# Nanobody design against ribosomal protein eS24

The target is small ribosomal subunit protein eS24 from a Candidatus Bathyarchaeota archaeon.

Target sequence: MRWLALKINVISNKRNELLKRNEVIFSISHNGSPTPSRIEVRREIARILKVDAERVYIRKIESVTGAAASIGEAHIYDSQDQAEIIEPEHIIRRNTQQNKGG

Starting nanobody, numbered sequentially along the chain: QVQLQESGGGLVQAGGSLRLSCAASERPSNILRMGWFRQAPGREREFLAQIYWRSGSTYYAESVKDRTTISRDNAKNTVYLEMNNLNADDTGIYFCAALLPEDLTPDGKFSYWGQGTQVTVSS

All structures and outcomes here come from a structural model and are plausible predictions that no experiment has checked.

## CDR2 and the target from Q80 to R93

How does the starting design respond to R to Y at position 54, in CDR2?

Result: The variant ranks far worse. The binder's R54 hydrogen-bonds to the backbone of target E84 and E87 and rests against E89, while the tyrosine variant has no reliable pose. A rigid ring probably cannot replace arginine's long reach and multiple hydrogen-bond donors. The starting design remains the running best.

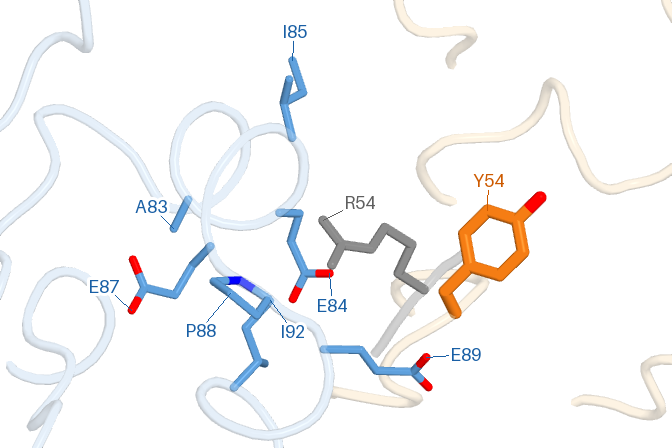
R to Y at position 54 near target E84, E87 and E89, with the old side chain gray, the new one orange and target residues blue. Throughout, dashed lines are the polar contacts of just the one model drawn; the discussion ignores those that don't recur across predictions.

What is the effect of Y to N at position 59, also in CDR2?

Result: This change is predicted to improve binding. Y59 lies against target Q80 and hydrogen-bonds to it, whereas N59 only grazes Q80 and target E54. Elsewhere, binder S55 gains contact with target I92 and binder S57 a hydrogen bond to E84, although R54 loses its contact with E89 and framework R72 comes near the similarly charged target R93. The smaller residue may let the loop settle more favorably. N59 is carried forward in the new running best.

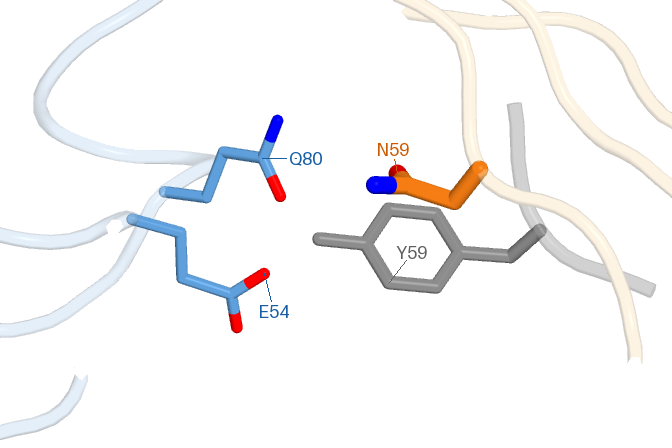
Y to N at position 59, with target E54 and Q80.

With N59 in place, how does R to N at position 54 fare?

Result: It ranks worse than the running best. Arginine's hydrogen bonds to the backbone of target E84 and E87 disappear, and asparagine merely brushes E89 and R93. Asparagine can donate hydrogen bonds too, but it is uncharged and probably too short to reach the same partners.

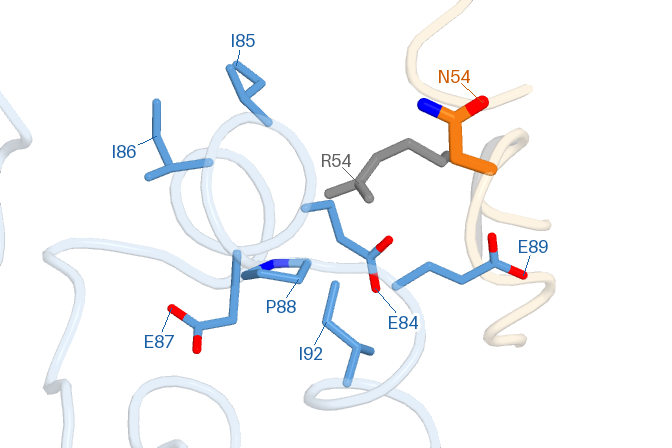
R to N at position 54, with target E84, E87 and E89.

What follows from Y to I at position 52, in CDR2?

Result: The change is predicted to diminish binding sharply. Y52 lies against target Q80, D81 and E84 and hydrogen-bonds to D81. With isoleucine, the model cannot place the binder with confidence. This branched side chain has neither a flat ring nor a hydroxyl, and both may matter on such a polar surface.

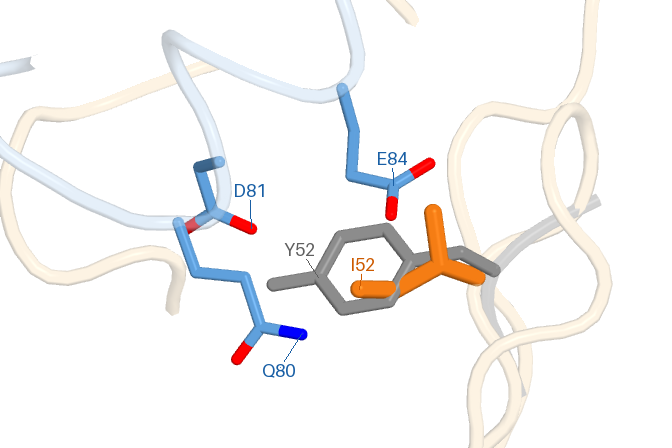
Y to I at position 52, laid onto the earlier design's pose, with target Q80, D81 and E84.

How does R to Y at position 54 behave in the design that carries N59?

Result: It ranks far below the running best. As in the starting design, tyrosine replaces the residue that bonds to the backbone of target E84 and E87, and no dependable pose emerges. The need for arginine therefore seems to hold with either residue at position 59.

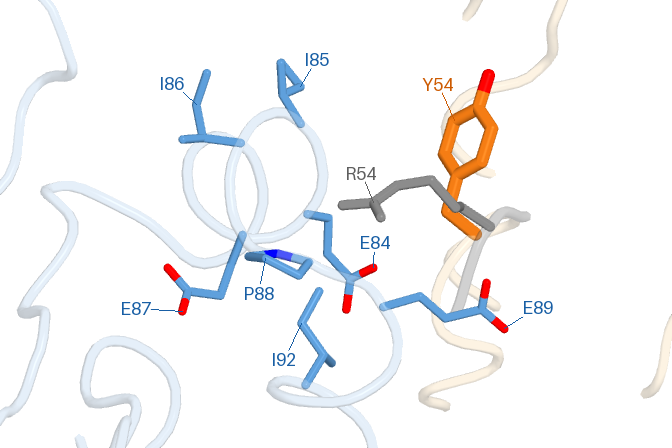
R to Y at position 54, laid onto the earlier design's pose, with target E84, E87 and E89.

What does Y to R at position 52 do?

Result: The model predicts it to be very harmful. Arginine still touches target Q80 and E84, and a salt bridge to D81 replaces tyrosine's hydrogen bond and close fit there. However, binder S55 loses contact with I92 and S57 loses its bond to E84, while binder R72 is no longer close to target R93. Matching the target's charge apparently cannot make up for the ring, which may help position the rest of the loop.

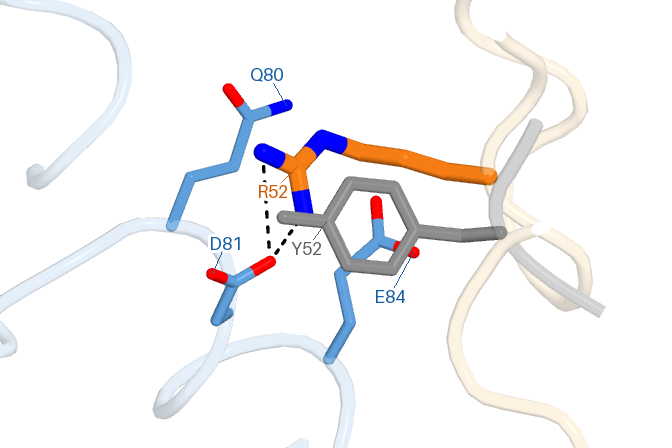
Y to R at position 52, with target Q80, D81 and E84.

Where does S to F at position 55, in CDR2, leave the design?

Result: It ranks much worse. Serine hydrogen-bonds to target E84 and touches I92, while phenylalanine gives up that bond and lies against E89 and I92. Binder L32 also loses contact with E84, R54 loses its bond to the E87 backbone, and the R72 pairing with target R93 disappears. The bulky ring probably pushes neighboring binder residues off their partners.

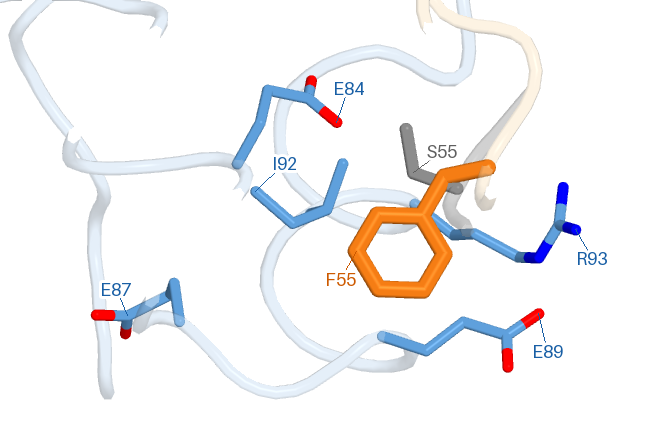
S to F at position 55, with target E84, E89 and I92.

## CDR1 and the target helix around D81

How does the design take L to T at position 32, in CDR1?

Result: Binding is predicted to be greatly impaired. Leucine spans target D81, E84 and I85, but threonine reaches only D81, and binder S57 loses its hydrogen bond to E84. A shorter, more polar side chain probably leaves the hydrophobic I85 poorly covered.

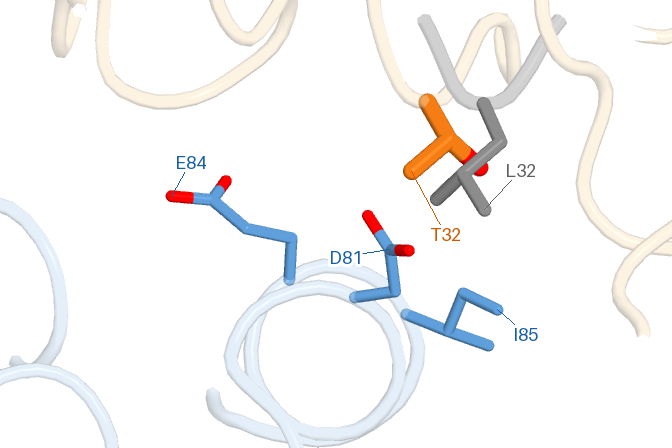
L to T at position 32, with target D81, E84 and I85.

What about R to N at position 33, the next residue in CDR1?

Result: This variant falls far behind the running best. R33 forms a salt bridge with target D81, which N33 reduces to a hydrogen bond. Because the partner stays the same, the likely explanation is the loss of a positive charge facing this acidic helix.

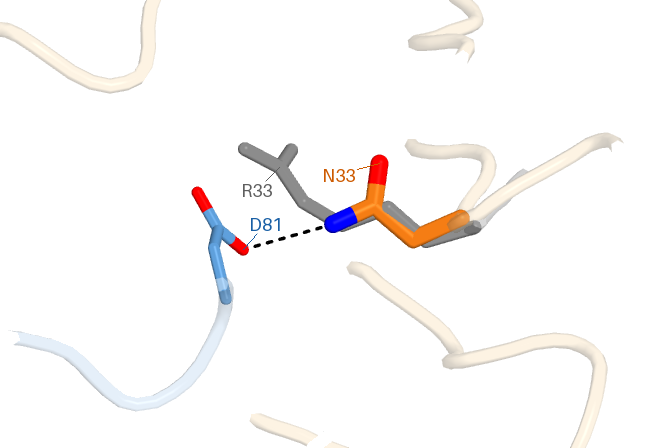
R to N at position 33, with target D81.

## CDR2 and CDR3 near target D81

How does Y to S at position 52 compare with the running best?

Result: It ranks far worse. Serine makes only glancing contact with target Q80 and E84 and lacks tyrosine's bond to D81. The pose shifts: binder R54 gains packing and a backbone hydrogen bond with E84, but L32 leaves D81, S55 leaves I92, and S57 no longer bonds to E84. Taken with the isoleucine and arginine variants, this suggests that the site needs tyrosine's whole shape, with its hydroxyl held out on a ring.

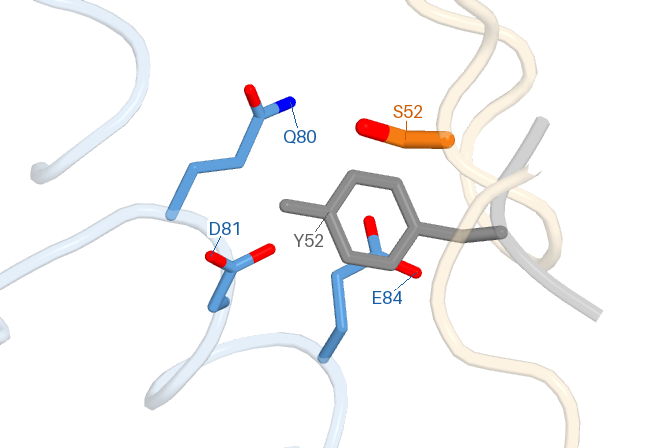
Y to S at position 52, with target Q80, D81 and E84.

What happens with L to D at position 104, in CDR3?

Result: A large loss of binding is predicted. L104 rests against target D81, and the aspartate variant yields no trustworthy pose. The change removes a nonpolar contact and would put a negative charge beside another, so repulsion is a plausible cause.

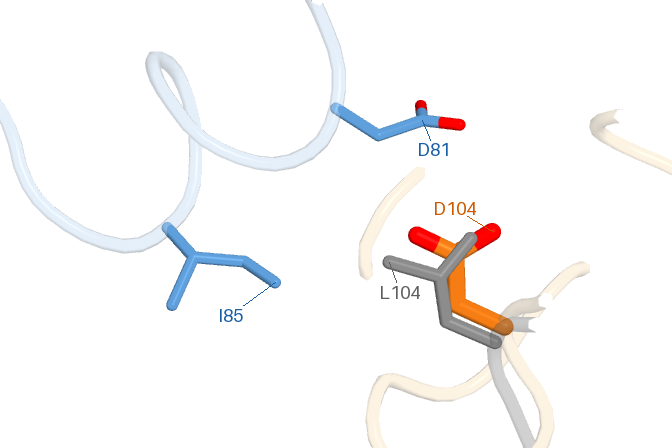
L to D at position 104, laid onto the earlier design's pose, with target D81 and I85.

What is the effect of G to T at position 108, also in CDR3?

Result: The change is predicted to be harmless, ranking about level with the running best. Glycine only skims target D81, and threonine makes no consistent contact with the target, so the position appears peripheral. The running best keeps G108.

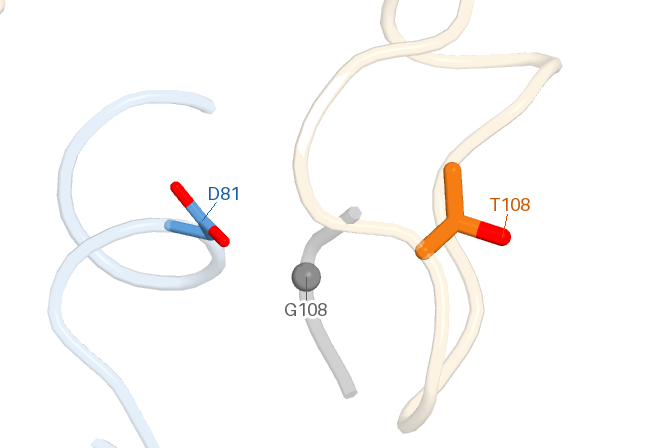
G to T at position 108, with target D81.

## CDR2 beside target E84, E89 and I92

How does S to N at position 55 fare?

Result: It ranks much worse. Like serine, asparagine hydrogen-bonds to target E84 and touches I92, so the contacts do not explain the drop. Since phenylalanine also ranks poorly here, one possibility is that the site has little room for anything larger than serine.

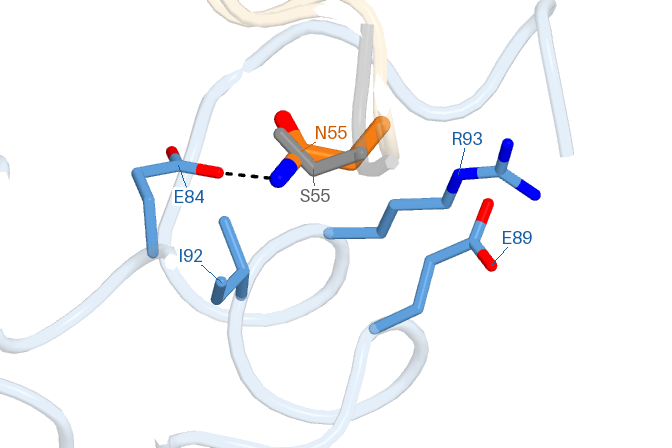
S to N at position 55, with target E84 and I92.

What does R to L at position 54 do?

Result: The model expects it to diminish binding greatly. Leucine leans on target E89, but its side chain cannot make arginine's hydrogen bonds to the E84 and E87 backbone. Binder S57 switches its bond from E84 to Q80, S55 loses I92, and R72 is no longer near target R93. Nonpolar contact seems a poor substitute for arginine's hold on the backbone.

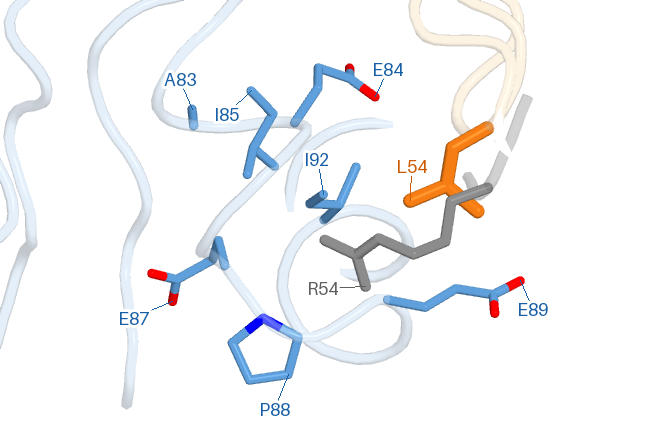
R to L at position 54, with target E84, E87 and E89.

What follows from S to A at position 55?

Result: This change is predicted to boost binding. Alanine keeps the contact with target I92 and gives up serine's hydrogen bond to E84. That bond is evidently dispensable in the model, and a methyl group may suit the hydrophobic I92 better while avoiding the bulk of asparagine or phenylalanine. A55 joins N59 in the running best.

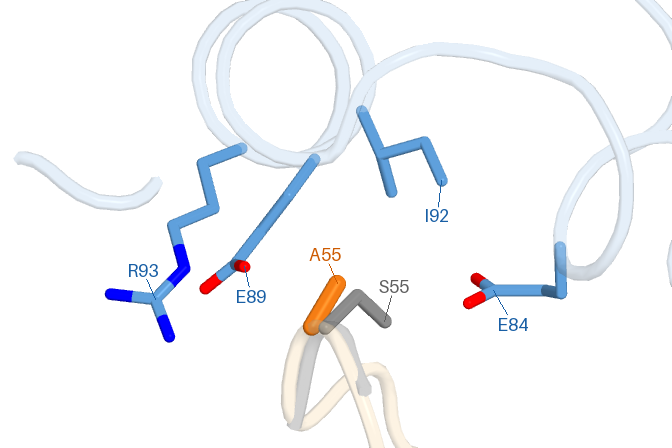
S to A at position 55, with target E84 and I92.

With A55 and N59 in place, how does R to F at position 54 fare?

Result: It ranks far worse, and the model finds no convincing pose. Phenylalanine's ring has no donors for the target E84 and E87 backbone. Like tyrosine, asparagine and leucine, it lacks the combination of reach, charge and hydrogen bonding that probably makes arginine fit. R54 stays.

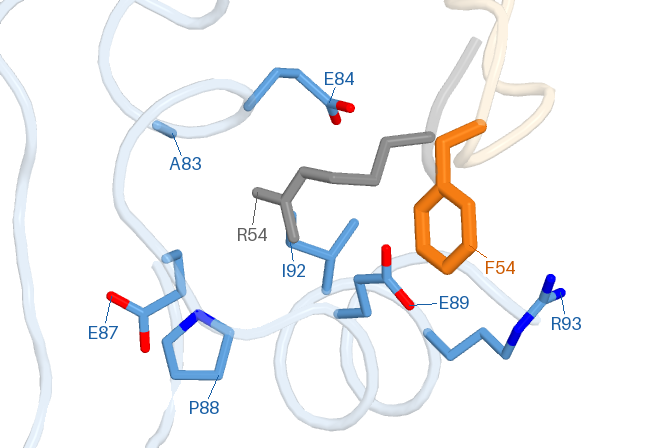
R to F at position 54, with target E84, E87 and E89.

## The interface as a whole

The best design overall carries Y to N at position 59 and S to A at position 55. It ranks better than the starting design, and its interface is predicted with confidence.

Final sequence: QVQLQESGGGLVQAGGSLRLSCAASERPSNILRMGWFRQAPGREREFLAQIYWRAGSTNYAESVKDRTTISRDNAKNTVYLEMNNLNADDTGIYFCAALLPEDLTPDGKFSYWGQGTQVTVSS

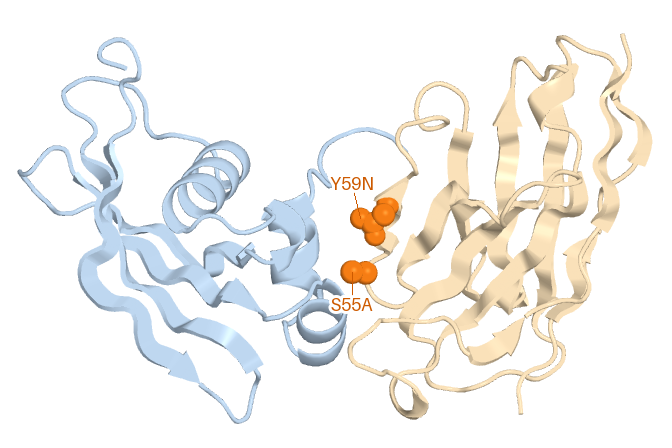
The final complex, with the target pale blue, the binder pale orange and the side chains that differ from the start as orange spheres.

The predictions favor a binder built around the acidic helix bearing target D81 and E84. Binder R33 supplies a positive charge for D81, Y52 a ring and hydroxyl across Q80, D81 and E84, and R54 a long hydrogen-bond donor for the backbone of E84 and E87. Leucines provide nonpolar cover, with L32 over D81, E84 and I85, and L104 against D81.

Smaller side chains are favored nearby. Binder A55 fits against target I92, S57 hydrogen-bonds to E84, and N59, despite its faint contact when first introduced, hydrogen-bonds to Q80 in the final model. Position 108 tolerates threonine. Binder R72 remains near the like charge of target R93, with an untested effect.

The predictions argue against replacing R33, Y52 or R54, shortening L32, enlarging position 55, or putting an acidic residue at position 104. They also suggest that a new salt bridge or a larger hydrophobic side chain is a poor trade when it disturbs the contacts around it.